Scientist: The target is archaeal adenylate kinase, from Alphaproteobacteria.

Target sequence: MERSPLIMVFGISGVGKTTACLAYVDAHPNYLYDRASAILQKAHGIPVEALRIGPASSVIENQAVLPSAVRALRKAEPSRTILLDSHAVIDNDTVFVEVPLDIIMAIEPDGFILLEAAPATIKQRREEASRPRPQRSVAQIGDEAQAERKAVTSYAKALGKPLIIDAVSEPQYDLQPAIDRLSQRIMLRAFPK

Starting binder: VEDELEPYIDEDGNYIYIRKRGGVFFRAIYDPDSGSLTIIVEFDDDADVDDDEVLEIIDEFRR

This is the structural model for those sequences.
């Protein structure tokens, strides 16, 4: 009506979120993919890994650029649906830093997808990524995933928007069923009877 | 205490489970061939369930 939907796609690092989103938009030209991490890196001129490890207050403050950047993208691409690859929880090597609800509200998402996988699978994927970062135990990854789920559930509840939680059980996970289901629910909420 | 509808099998062979609690609707879609589980959560305008209870219901679908 006024603009195409915005879908925020959440999931902790190593869940397969980027691969799934890129495969989907490659097959669906009316969808556009962007990453919150890329927006942050561009806006601040600092690698996102350096932004991640700052004090909690700085990590939160850095997120404040997202609403205006997303608004500009929606204005530039009004006919395309945006998949915004996001994290609700940022591990700054000391604590999990939750992105505040007021940032999510200002982004104005129409629906949420949370991708999850077994913590052991995530651990293996992170080890295979050849990234020079501190390793996390299966238990720590499980805690991170639970914090992500809690935050995303809280966002969806506060905004009254549909949430889909989907398991990434296969290496070739297909995002299309989740998007189809979510899009149907977004349409029902936009045109209540 | 909570509304739970009788589970059923959809036309694609998925097992469908539906719960309602305090203005929150849950639909779990289980594919027995792949073992994948999708959960859809929707909130009425007057939903009155705390976040921890929503998370507990989601966890119950994992069995």

None of these binders has been made or assayed, so all structures and outcomes are computed predictions.

What happens with I39D and I58T? Binder strand residue I39 makes a backbone hydrogen bond with target I165, while helix residue I58 packs against target R149 and I165.

Colleague: The pair is predicted to be very harmful, so the starting design remains the reference. No reliable binding pose emerges. Both substitutions replace a hydrophobic side chain with a polar one, which may disrupt the binder's fold or its packing around target I165.

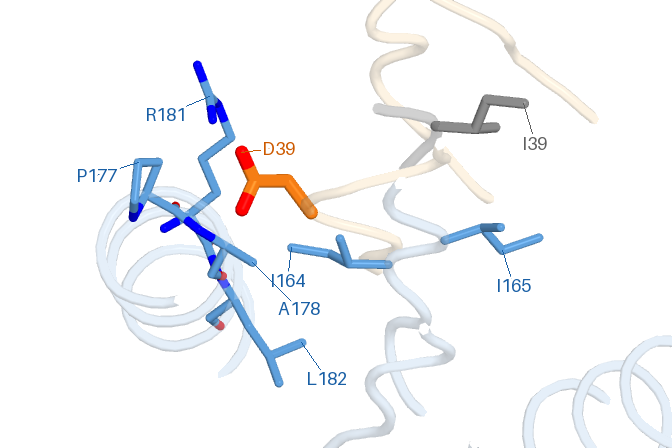
I39D overlaid on the reference pose near target I164, I165 and R181, with the old side chain gray, the new one orange and target residues blue. Each close-up shows one of several predicted models, with close polar atoms joined by dashes; the text follows the consensus of the predictions, so the two can differ.

Scientist: How about I29V with I39M? Binder I29 rests against target R181, and I39 has that backbone bond to target I165.

Colleague: This design is predicted to be harmless, and the reference stays. V29 only grazes R181, while M39 keeps the backbone bond. That bond needs no particular side chain, and methionine probably preserves the hydrophobic character that aspartate lacks.

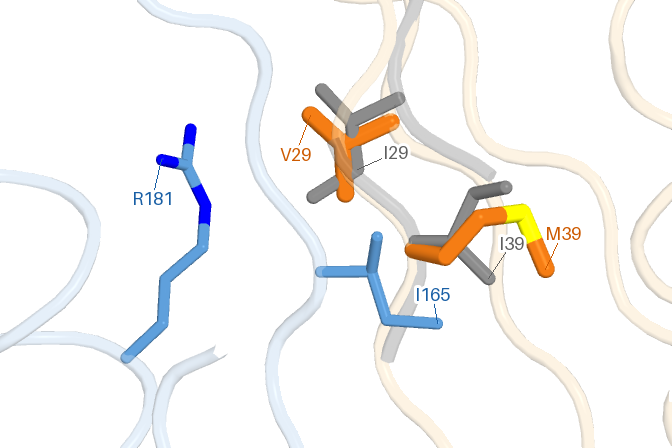
I39M and I29V, with target I165 and R181.

Scientist: What about E42H and I58N? Binder E42 lies against target P162 and R185, forming a salt bridge with the latter, and I58 contacts target R149 and I165.

Colleague: They are expected to hurt badly and are dropped. The complex has no dependable pose. Histidine removes the negative charge facing R185, and asparagine again makes position 58 polar. Either could be responsible.

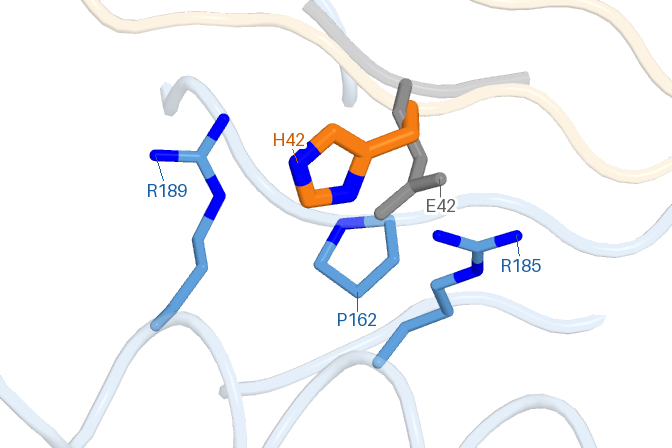
E42H, with target P162, R185 and R189.

Scientist: And I29F with V54I? Binder I29 touches target R181, and V54, on the helix, packs against target T153.

Colleague: In silico the design is level with the reference, which stands. F29 and I54 keep the same partners. Position 29 appears to accept hydrophobic side chains of quite different sizes.

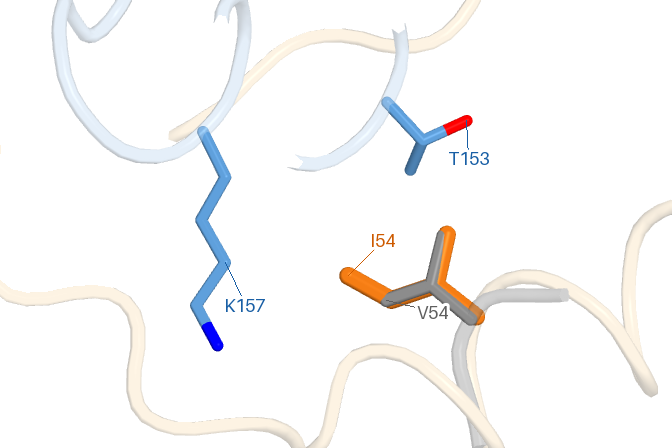
V54I, with target T153 and K157.

Scientist: Take R27W and D52R. Binder R27 sits near target R185, another positive charge, and D52 just brushes target K150.

Colleague: That design underperforms severely in silico and is set aside. With no trustworthy pose, the cause is uncertain. Tryptophan may be too bulky, or R52 may be repelled by K150.

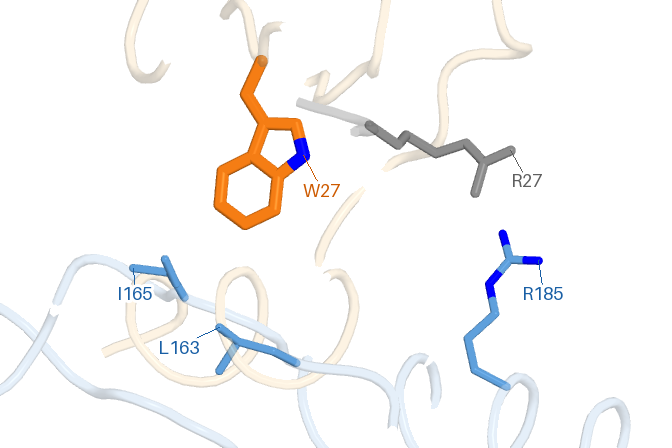
R27W overlaid on the reference pose, with target L163, I165 and R185.

Scientist: What do L37V and V41I do? Both are on the binder strand that pairs with the target, L37 bonding through its backbone to target A167, and V41 to target L163.

Colleague: Together they are predicted to be helpful, and this design becomes the reference. V37 loses its bond and only skims target I165, D166 and A167. I41 keeps its bond and also packs against L163. The extra methyl group may fill space there, though the gain belongs to the pair.

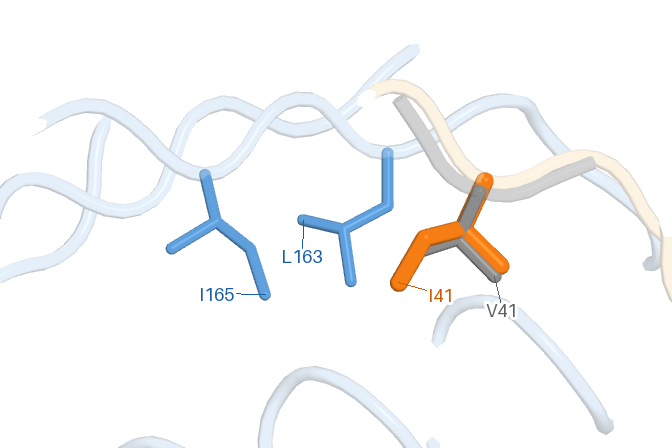
V41I, with target L163 and I165.

Scientist: Suppose V37A comes with D50Y. Binder V37 has those faint contacts, and loop residue D50 hardly reaches target K157.

Colleague: No real change is predicted, so neither is kept. A37 and Y50 remain just as loosely engaged, suggesting that these side chains contribute little to the interface.

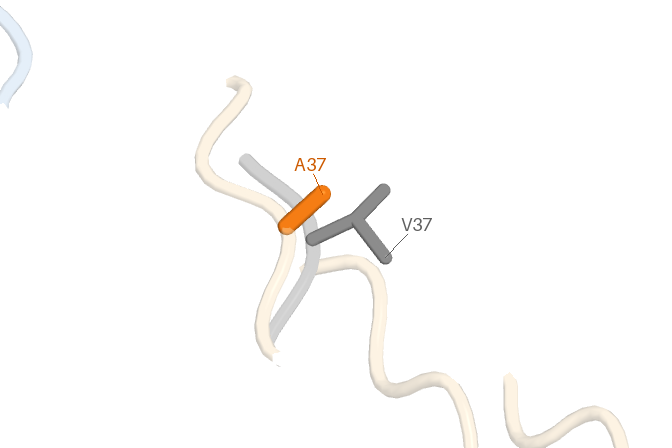
V37A, with no target residue near enough to be drawn.

Scientist: What about V54I with R62Q? Binder V54 packs against target T153. R62 forms a salt bridge with target E116 but also lies near the positive target R149.

Colleague: This design outperforms the reference in silico and replaces it, carrying both substitutions forward. I54 still packs against T153. Q62 gives up the salt bridge and hydrogen-bonds to R149. Turning a repulsion into a hydrogen bond is a plausible explanation, especially as V54I brought no gain alongside I29F, but R62Q never appears alone.

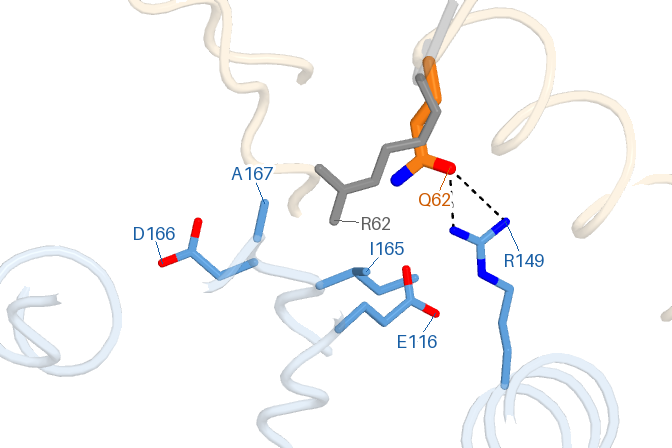
R62Q, with target E116, R149 and D166.

Scientist: How do D46N and A47P fare? Neither of these binder loop residues has a stable contact with the target.

Colleague: They are predicted to be harmless, leaving the reference as it is. N46 still makes no lasting contact. P47 settles against target K157, while binder D45 loses its salt bridge to target R189. The gain and loss may cancel, or both may be minor.

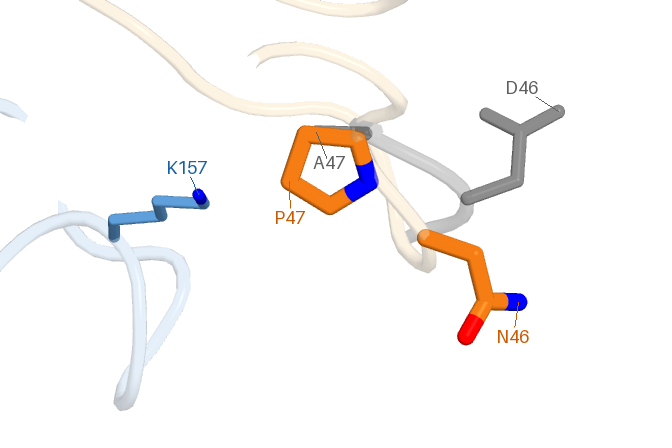
A47P and D46N, with target K157.

Scientist: And E56K with D59E on the binder helix? E56 has no consistent target partner, whereas D59 forms a salt bridge with target R149.

Colleague: The pair is expected neither to help nor to hurt, and is not adopted. K56 stays out of contact, and E59 only grazes target Q146 and R149. The D59 salt bridge therefore seems dispensable, at least while the negative charge remains nearby.

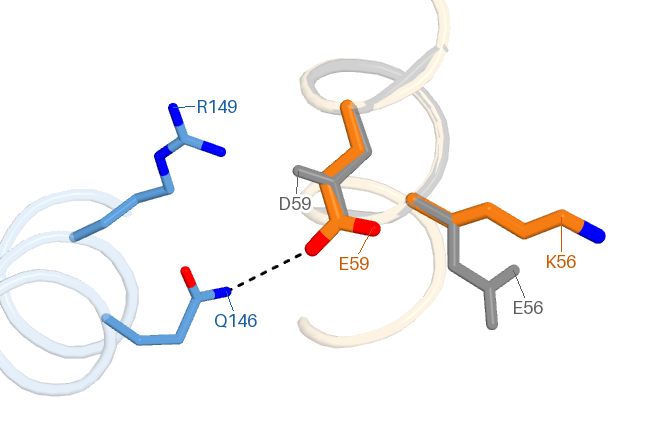
D59E and E56K, with target Q146 and R149.

Scientist: Consider E42D and L55Y. In the reference, binder E42 packs against target R185 and forms a salt bridge with it, while L55 lies against target R149 and K150.

Colleague: These are expected to hurt, so the reference holds. D42 keeps the salt bridge but loses the packing, and binder I40 now touches R185. Y55 leaves R149, packs against target K150 and T153, and hydrogen-bonds to the K150 backbone and target S154. Those new bonds may not make up for the packing lost by the shorter acid or the replaced leucine.

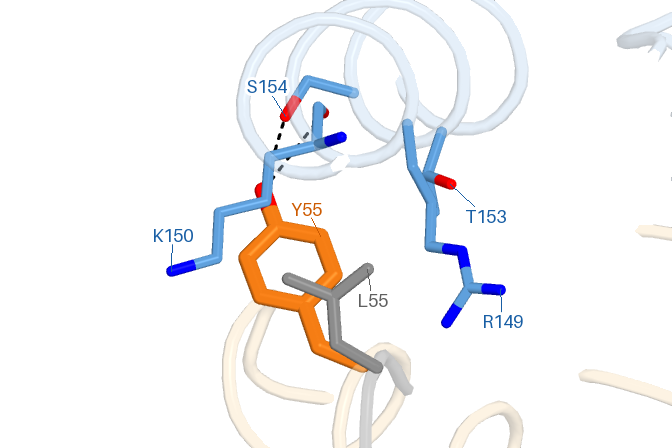
L55Y, with target R149, K150, T153 and S154.

Scientist: What about R27E and I58W? Binder R27 faces the like charge of target R185, and I58 packs against target R149 and I165.

Colleague: The design is predicted to be strongly harmful and is discarded. E27 does form a salt bridge with R185, which binder I40 also contacts. But W58 touches R149 without I165, and binder Q62 loses its hydrogen bond to R149. The large ring probably fits poorly. Every design altering I58 so far does much worse in prediction, although each carries a second substitution.

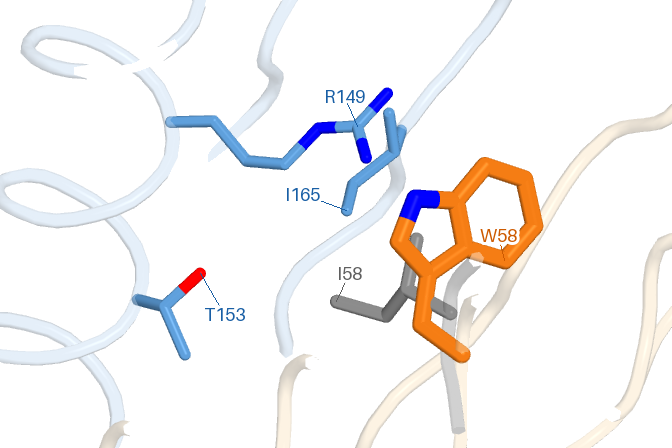
I58W, with target R149, T153 and I165.

Scientist: How does I41T with D50H compare? Binder I41 has both a backbone bond and packing with target L163, and D50 lightly touches target K157.

Colleague: It underperforms in silico, and the reference is unchanged. T41 retains the bond without the packing, H50 stays marginal, and binder I58 loses contact with target R149. Since position 50 tolerates tyrosine, the likelier cause is threonine's polar hydroxyl beside the hydrophobic L163.

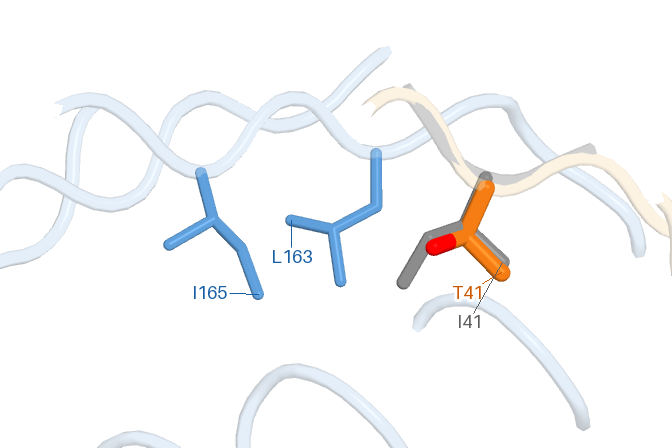
I41T, with target L163 and I165.

Scientist: And R27M with D51E? Binder R27 is close to target R185, while D51 hydrogen-bonds to target S154 and forms a salt bridge with target K157.

Colleague: The predicted effect is neutral, so they are not carried forward. M27 removes the like charge and scarcely touches R185. E51 loses the salt bridge but keeps the bond to S154 and packs against it. Relieving the repulsion may offset the lost bridge, or neither may matter much.

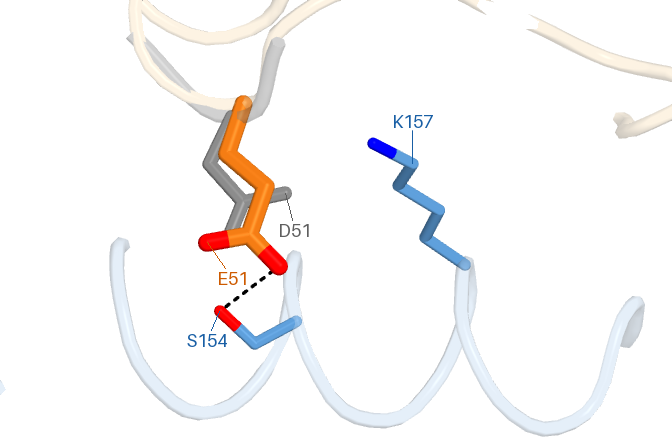
D51E, with target S154 and K157.

Scientist: What happens with I41V and D45P? Binder I41 bonds to and packs against target L163, and D45 has its salt bridge to target R189.

Colleague: This combination is predicted to be harmless, and the reference stays. V41 keeps only the backbone bond, P45 has no lasting contact, and binder I58 again loses its packing against target R149. That weakens the case for I41's extra methyl group driving the earlier gain. Because valine and threonine are similar in size, hydrophobicity may be what counts at 41.

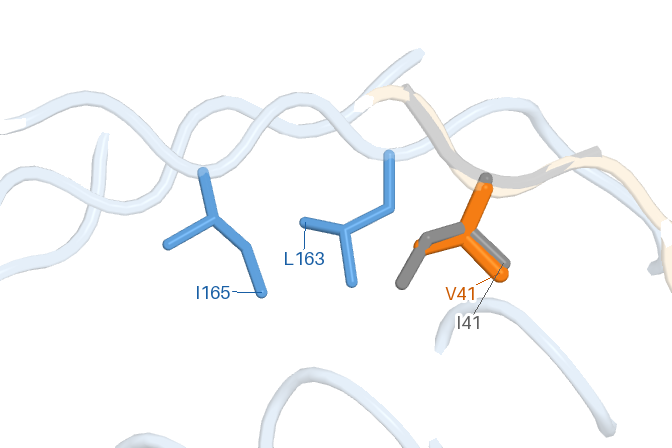
I41V, with target L163 and I165.

Scientist: What about I40F and D51S? Binder I40 packs against target I164 and R181, and D51 engages target S154 and K157.

Colleague: The pair is expected to hurt and is not kept. F40 spreads across target P162, I164, R181, L182 and R185, and binder F43 gains contact with target G160. S51, however, hardly reaches S154 or K157. Losing D51's polar contacts may outweigh the added packing, or the ring may crowd the paired strands.

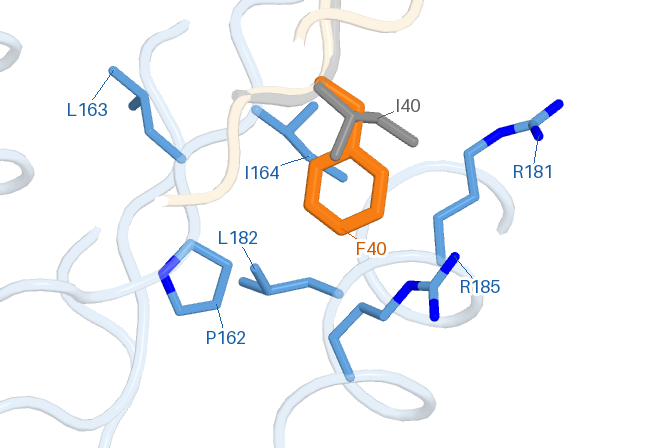
I40F, with target P162, I164, R181, L182 and R185.

Scientist: Which design is best overall, and what does this target want?

Colleague: The best carries L37V, V41I, V54I and R62Q. It far outperforms the starting design in silico, and its interface is predicted with confidence.

Final binder: VEDELEPYIDEDGNYIYIRKRGGVFFRAIYDPDSGSVTIIIEFDDDADVDDDEILEIIDEFQR

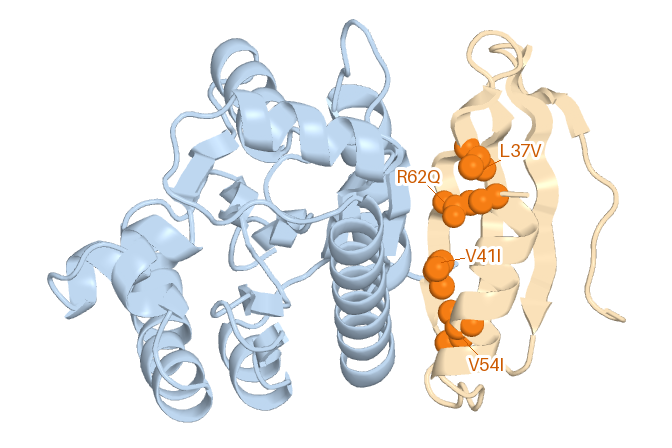
The whole final complex, with the target pale blue, the binder pale orange and side chains that differ from the start as orange spheres.

Colleague: The predictions favor a binder strand paired with the target's strand, with backbone bonds from binder 39 and 41 to target I165 and L163. They favor hydrophobic side chains at both positions, isoleucine at 40 against target I164 and R181, and glutamate at 42 against target R185. Binder T38 and F43 also contact the target but are never varied.

On the binder helix, they favor aliphatic residues at 54, 55 and 58 against target T153, K150, R149 and I165, an acid at 51 that reaches target S154, and neutral glutamine at 62 beside target R149. Binder positions 29, 37, 45 to 47, 50 and 56 look more forgiving.

The changes to avoid are polar residues at 39, 41 or 58, large rings at 27, 40, 55 or 58, shortening or neutralizing E42, serine at 51, and positive charge near target R149 or K150. Each of these lessons is inferred from paired substitutions, with the most consistent warning being against replacing I58.